Editing a minibinder against FabZ

The target was 3-hydroxyacyl-[acyl-carrier-protein] dehydratase FabZ.

Target sequence: MSTLTDVNTDNASSTNPKQSDTNPSNKAVLTLEEIQKILPHRYPFALVDRIIEYVPGKLAVGIKNVTFNEPYFQGHFPGRPIMPGVMIVEAMAQVGGIVLTQLPDDMDGNLFVFAGIDKIRFRRPVVPGDQLVMKTELLSIKRRRFGKMQASALVNGERVTEGELMFSLVD

Starting minibinder sequence: RELTPEEIIAIAKRIHKEVLELFGIKPEDLSEPPTIAYPDGEDTFLAYVSFDDEANATSALFYKNGVLYDSREIKN

In silico complex, binder last:
């Protein structure tokens, strides 16, 4: 086996193809079109390009490719484009919405409300060319309609944002 | 059915209060404007309702199919 051929092949084959768990270019588990059948968000507020991992009722992992053509870069900031923290949080909330809207039929309510984020930390700027990998994981459900989820966003394997998302379904 | 801005603000206020109480969160610790997203037929609606550190609603923005159609400043 040549060293060039073996560098990633032996590592991939001996460690199993774990790329399905964390690979930002992985094949979609849910495409954008399928996400739009689940969530009501539409252009320009549809912030999740793909769901790449999904365990119903437990967790979801989604990706967003950050490009300069996004409208908030017109003003945030001239000469230094940085994705606003509120948009990162909204993107994570949409990934969390995938988990909540696929819970059993006995959940009460059909109007989706993202209520905010607790314990938020922004660790570094997100810029055009970055790919956000966003994981949400259900922590608890109360009264069959209030959910709390752990959320994080990574770029190149490093955390850029994290916190606890609060959701509700209402009648 | 399409919700009015008044109905959306009322829903946001109720959910904000209930989430703070149920999860034991102080108003100043819950960040980012809550959002309400729902479909009605082929239309999609999104609203942002902002709250201050005393848990009072302060403003709201309303979008239909990505186009802003109403905005409010909420006094008191």
């Amino acid at each position: 086996m040549s060293t060039l051929t073996d560098v990633n092949t032996d590592n991939a084959s001996s460690t199993n193809p774990k790329q399905s768990d964390t690979n930002p270019s992985n094949k979609a588990v849910l495409t954008l079109e399928e996400i739009q059948k689940i969530l009501p968000h539409r252009y320009p507020f549809a912030l999740v390009d793909r769901i790449i991992e999904y365990v119903p009722g437990k967790l979801a992992v989604g990706i967003k490719n950050v490009t300069f053509n996004e409208p908030y870069f017109q003003g945030h900031f001239p000469g230094r484009p940085i994705m606003p923290g509120v948009m990162i949080v909204e993107a994570m909330a949409q990934v969390g919405g995938i988990v909540l809207t696929q819970l059993p039929d006995d959940m009460d309510g059909n109007l989706f409300v993202f209520a905010g984020i607790d314990k938020i930390r922004f660790r570094r700027p997100v810029v055009p060319g970055d790919q956000l990998v966003m994981k949400t994981e259900l922590l608890s459900i109360k009264r069959r309609r209030f959910g709390k989820m752990q959320a994080s966003a990574l770029v190149n394997g490093e955390r850029v944002t994290e916190g606890e998302l609060m959701f509700s379904l209402v009648d | 059915r399409e919700l009015t801005p008044e109905e959306i603000i009322a829903i946001a206020k109720r959910i904000h209060k209930e989430v703070l109480e149920l999860f034991g969160i102080k108003p100043e610790d819950l960040s980012e404007p809550p959002t309400i997203a729902y479909p009605d037929g082929e239309d999609t609606f999104l609203a942002y309702v902002s709250f201050d550190d005393e848990a009072n609603a302060t403003s709201a923005l309303f979008y239909k199919n990505g186009v802003l159609y109403d905005s409010r400043e909420i006094k008191n």

Every structure and outcome described here was predicted by computation, and none was measured.

The first step made the edit I25V, and predicted binding was weaker. Ile25, in a binder loop, lay against the target's Asp118 and Met166, and valine kept both neighbors. Since valine is one carbon smaller, it may have filled the space less well, although the contacts alone did not show why it lost. The starting sequence remained the working design.

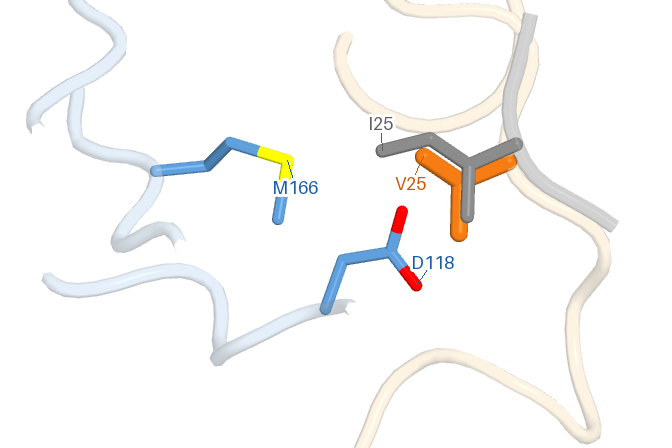
I25V is shown with the old side chain in gray, the new one in orange, and target residues Asp118 and Met166 in blue. Dashes in these pictures mark polar contacts in a single prediction; only those that persist from model to model count as bonds in the text.

Next came I25N+G66V, which made predicted binding much weaker. The binder could no longer be placed reliably on the target. Asparagine put a polar amide where isoleucine had met the target's hydrophobic Met166. Valine added bulk at binder Gly66, a loop residue that had only grazed target Tyr43, Pro44 and Phe45. Either edit could have done the damage, and both were dropped.

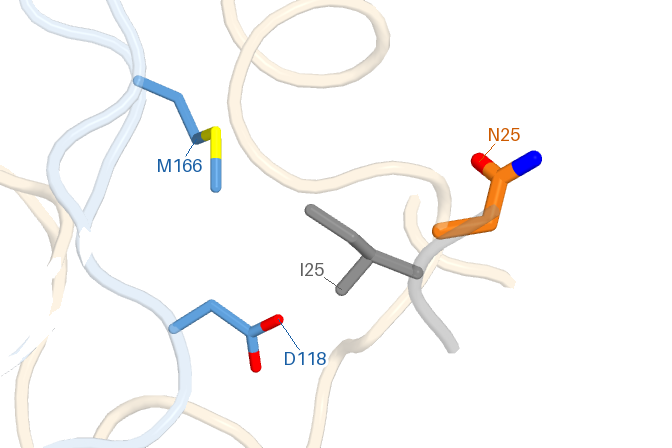
I25N is shown near target Asp118 and Met166, with the variant laid onto the earlier design's pose.

With I25H alone, predicted binding was also much weaker, and no dependable bound arrangement emerged. This showed that a change at position 25 could be enough to unsettle the modelled complex. Histidine's flat, polar ring was probably a poor substitute for a branched hydrocarbon beside target Met166. Ile25 stayed.

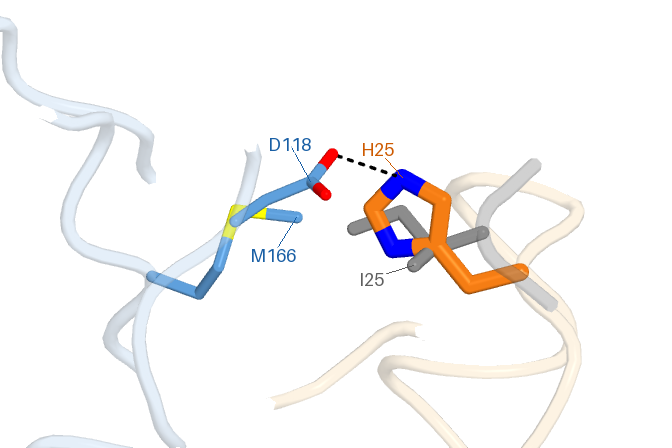
I25H is shown beside target Asp118 and Met166.

The edit Y63K gave much weaker predicted binding. Tyr63, on the binder's third strand, had rested against target Phe45, whereas the lysine variant had no convincing placement. Exchanging a broad aromatic ring for a flexible, charged chain likely removed useful cover from that hydrophobic residue. The working design kept its tyrosine.

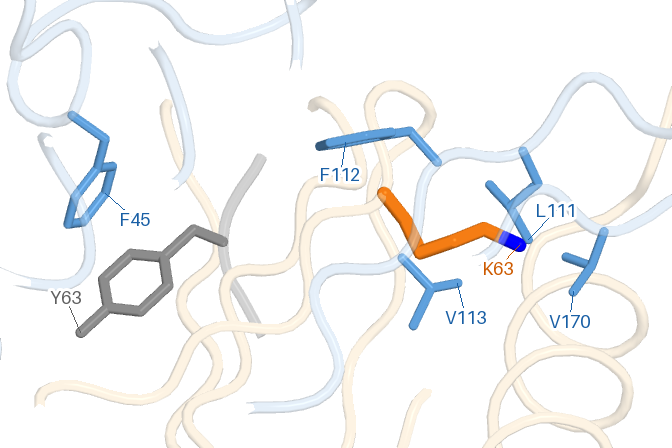
Y63K is laid onto the earlier design's pose, with target Phe45, Leu111, Phe112, Val113 and Val170 drawn.

The following step combined F23R+I36F, and predicted binding weakened greatly. Phe23, on the binder's first helix, had nestled among target Lys142, Phe146, Gly147, Lys148 and Met166. Ile36, on its first strand, had touched target Leu111 and Val113. The variant's position was too uncertain to read new contacts. Arginine may have been repelled by the lysines, or phenylalanine may have crowded the strand. Neither edit was kept.

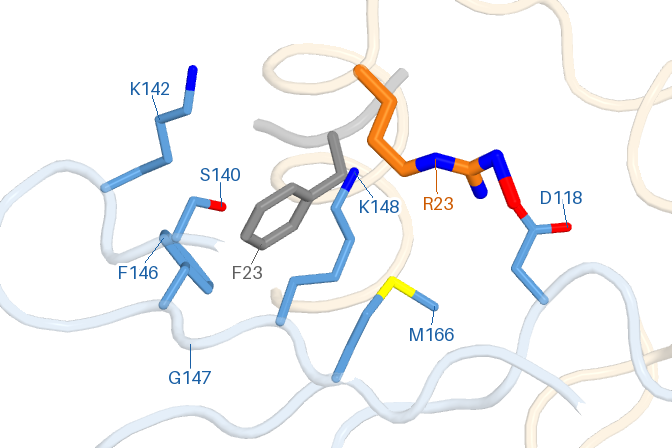
F23R is shown among target residues including Lys142, Phe146, Lys148 and Met166.

T35V left predicted binding essentially unchanged. Thr35, on the binder's first strand, formed a backbone hydrogen bond with the backbone of target Phe114. Valine preserved that bond and added some packing against the same residue. A bond between main chains does not need threonine's hydroxyl, which may explain why a similarly shaped side chain was tolerated. With no clear gain, Thr35 remained.

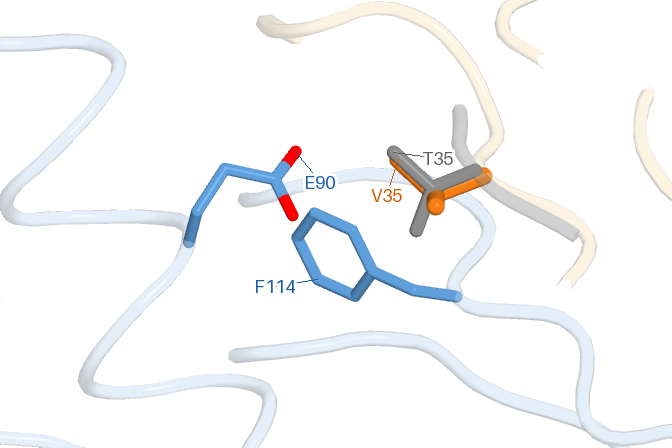
T35V is shown with target Glu90 and Phe114.

With P39M, predicted binding became stronger. Pro39, on the binder's first strand, had contacted only target Pro40, while methionine also reached target Ile38 and Leu39. Nearby, binder Ala37 shifted its contact from target His41 to Pro40. The longer, flexible hydrophobic side chain plausibly covered surface that proline could not reach. P39M entered the working design.

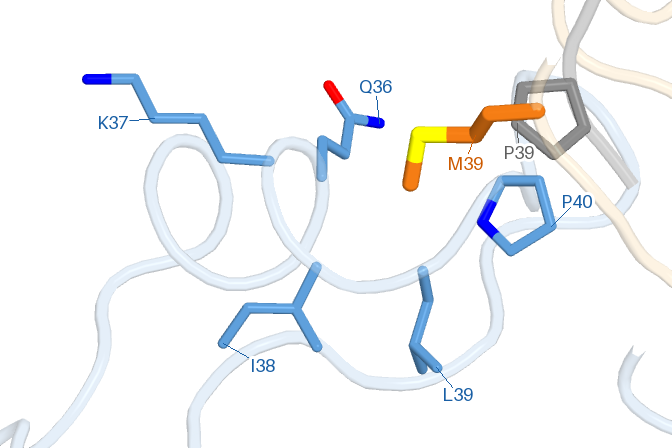
P39M is shown beside the target stretch from Gln36 to Pro40.

D29E made no appreciable difference to predicted binding. Asp29, in a binder loop, had only brushed target Ile117, Asp118 and Lys119. The longer glutamate brought its negative charge near that of target Asp118, but at the rim of the interface water may have softened the repulsion. The edit was not carried forward.

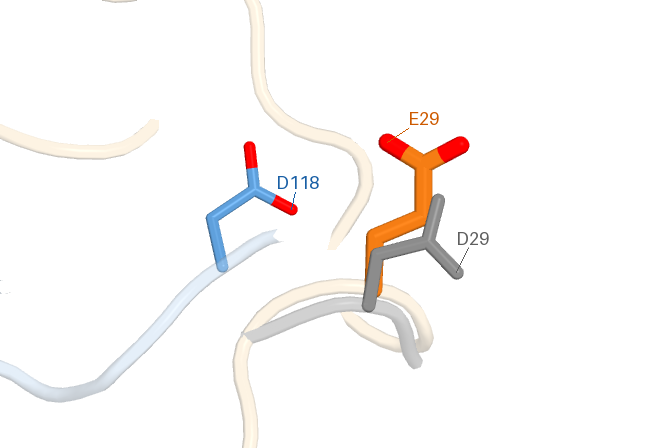
D29E is shown near target Asp118.

The pair T44N+Y48K strengthened predicted binding. Both positions lay on the binder's second strand. Thr44 had touched target Pro40 and hydrogen-bonded to its backbone, whereas asparagine leaned on target Arg42. Tyr48 had contacted target Phe45, but lysine found no consistent partner at this step.

Elsewhere, binder Leu22 gained a backbone hydrogen bond to target Lys142, binder Thr35 gained a hydrogen bond to target Glu90, and binder Ala37 regained target His41. The contacts at the edited positions did not explain the improvement, so these more distant adjustments may have contributed. Both edits joined the working design, with neither separately credited.

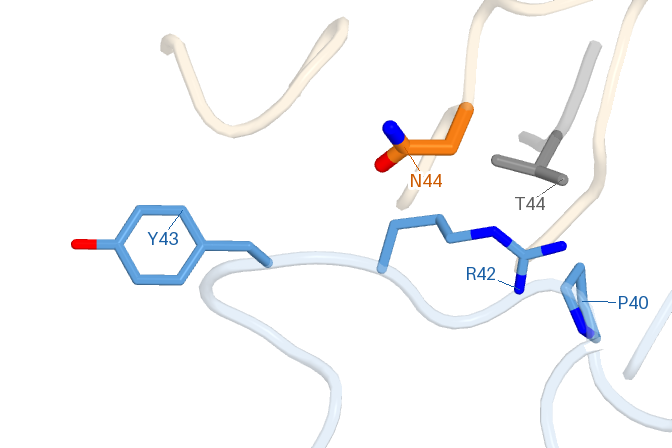
T44N is shown with target Pro40, Arg42 and Tyr43.

After F23S+L30N, predicted binding was much weaker. Binder Phe23 had sat against target Lys142, Phe146, Lys148 and Met166, and the binder's loop residue Leu30 had covered target Gly116 and Ile117. With polar residues at both positions, the complex could not be modelled with confidence. Lost hydrophobic packing was a likely cause, though each edit's share was unknown. The pair was discarded.

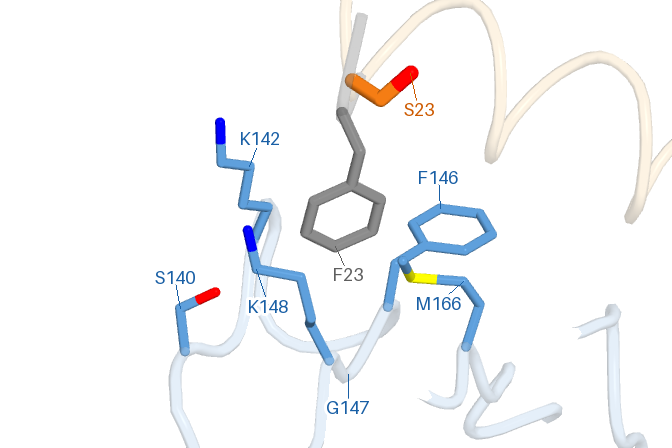
F23S is laid onto the earlier design's pose, among target residues including Lys142, Phe146, Lys148 and Met166.

I11E+M39S led to a large drop in predicted binding. On the binder's first helix, Ile11 had lightly touched target Leu111, and glutamate instead lay against target Val170, placing a charge beside a nonpolar side chain. Binder Met39 had contacted target Pro40 and Arg42, but serine scarcely reached Pro40. Both changes could have been costly. New packing of binder Leu22 on target Lys142 and binder Phe23 on target Gly147 did not compensate, and the working design stood.

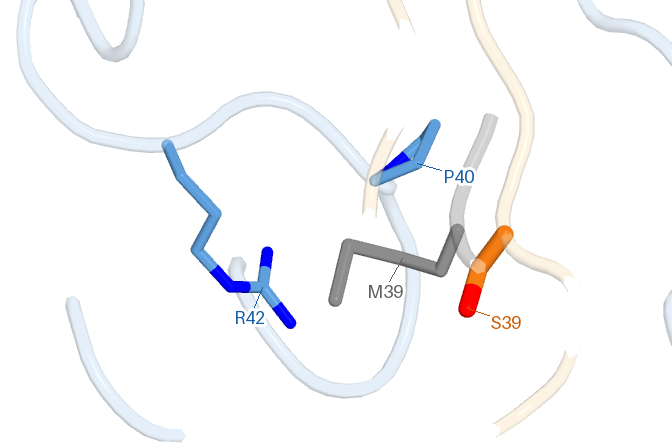
M39S is shown beside target Pro40 and Arg42.

The next step made I11V+I25T, and predicted binding was weaker. Binder Val11 settled against target Leu111, which isoleucine had only grazed. Binder Thr25 kept the contact with target Asp118 but lost Met166. That loss fitted the earlier signs that position 25 needed isoleucine's hydrophobic reach, although a cost from I11V could not be excluded. Both isoleucines stayed.

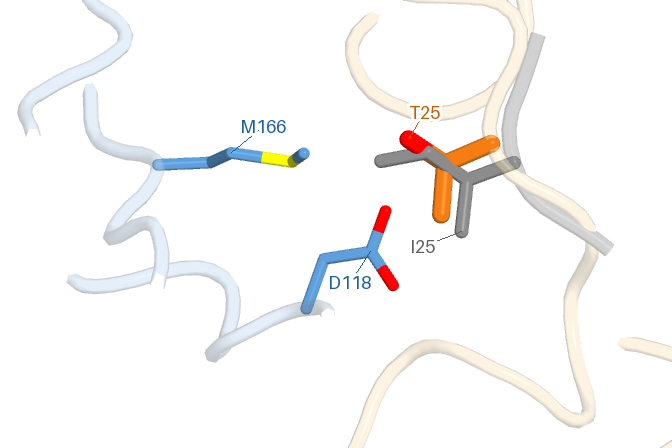
I25T is shown with target Asp118 and Met166.

E18D+L46E weakened predicted binding too. On the binder's first helix, Asp18 still touched target Phe146, as glutamate had. On its second strand, Glu46 kept leucine's contact with target Phe45 but brought a negative charge close to target Glu90. Repulsion there, along with a poorer match to the aromatic ring, was a reasonable explanation, though the shorter side chain at 18 might also have mattered. Neither edit was retained.

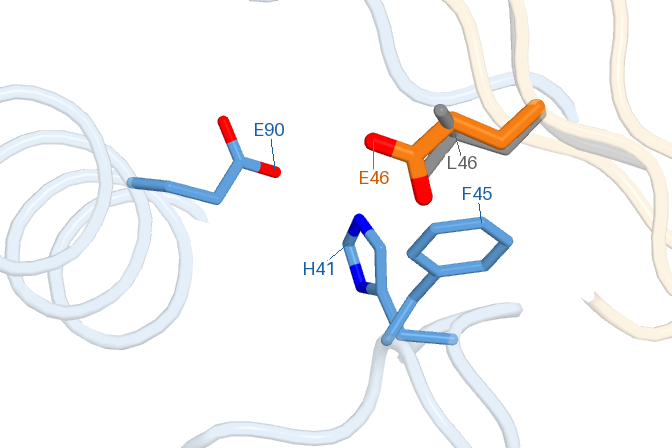
L46E is shown with target His41, Phe45 and Glu90.

For S31G+P34L, predicted binding was stronger. In the binder loop, Gly31 preserved serine's main-chain hydrogen bond with target Ile117. On the first strand, Pro34 had touched target Ala115, and leucine extended that contact to Val113. Fuller coverage of this hydrophobic surface may have helped, as may the loop's added flexibility. The gain came even though binder Ile15 lost contact with target Phe146 and binder Thr35 lost its hydrogen bond to target Glu90. Both edits passed into the working design.

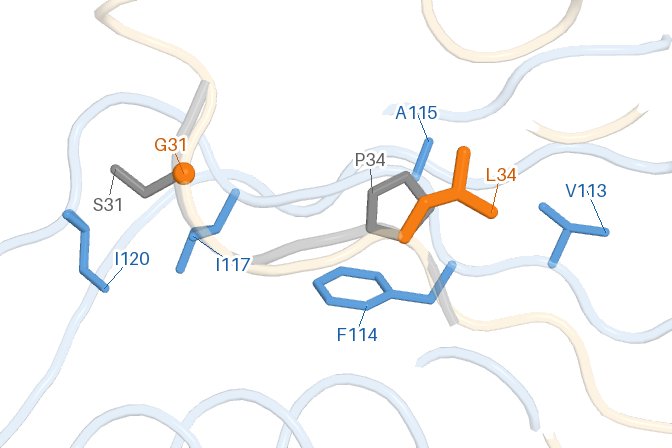
S31G+P34L is shown with target Val113, Phe114, Ala115, Ile117 and Ile120.

With E18Y+L30F, predicted binding was much weaker. In the working design, binder Glu18 formed a salt bridge with target Arg145 and touched Phe146, while binder Leu30 lay on target Gly116 and Ile117. Neither aromatic replacement held a lasting contact. The binder shifted, and its Ile15, Leu22 and Ala37 lost their packing against target Ser168, Arg143 and Phe112, respectively. The missing charge, the added bulk or both may have displaced it, and the edits were dropped.

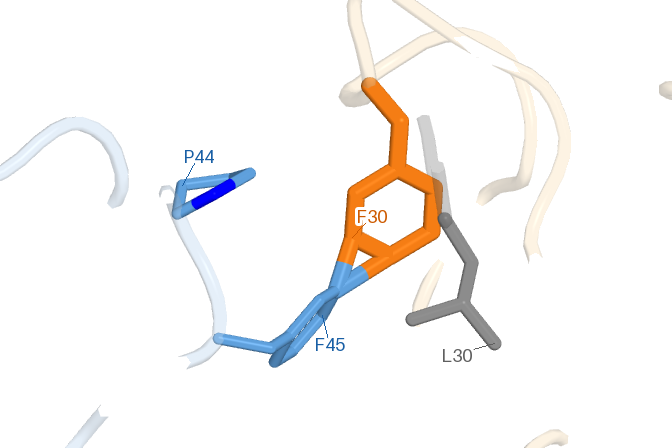
L30F is shown with target Pro44 and Phe45, with the old binder laid onto the new pose.

The best design overall carried S31G+P34L+P39M+T44N+Y48K. Its predicted binding was much stronger than that of the start, and its interface was modelled with confidence.

Final sequence: RELTPEEIIAIAKRIHKEVLELFGIKPEDLGEPLTIAYMDGEDNFLAKVSFDDEANATSALFYKNGVLYDSREIKN

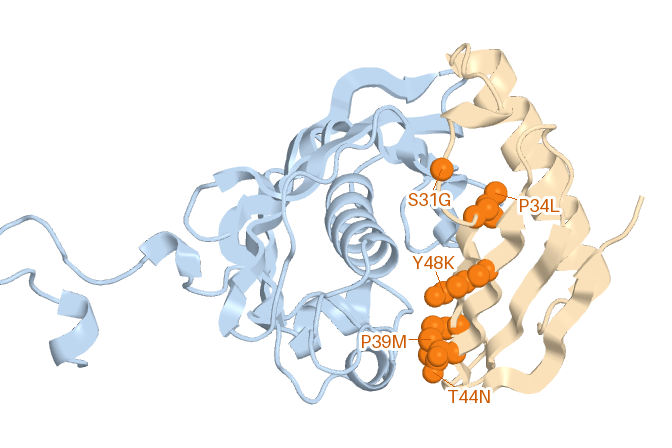
The whole final complex is shown with the target in pale blue, the binder in pale orange, and the side chains that differ from the start as orange spheres.

The predictions favored a binder whose backbone paired with the target strand running from Phe112 to Ile117. Binder positions 31, 35 and 37 hydrogen-bonded to target Ile117, Phe114 and Phe112, respectively, with hydrophobic side chains nearby at Leu30, Leu34 and Ile36. The binder's Ile15, Val19, Leu22, Phe23 and Ile25 covered the adjoining target surface around Val113, Ala115, Phe146 and Met166. A long nonpolar side chain at binder position 39 suited target Pro40, while binder Leu46 and the aromatic Tyr63 covered target Phe45. Opposite charges completed the final model, with binder Glu18 meeting target Arg145 and binder Lys48 meeting target Glu90.

The clearest things to avoid, judged from single edits, were shortening Ile25 or replacing it with histidine, and putting lysine in place of Tyr63. Less directly, the paired edits argued against polar residues at 23 and 30, a small polar residue at 39, acids at 11 and 46, and aromatic rings at 18, 30 and 36. Overall, the predictions favored intact backbone pairing surrounded by hydrophobic side chains large enough to reach the target without crowding it.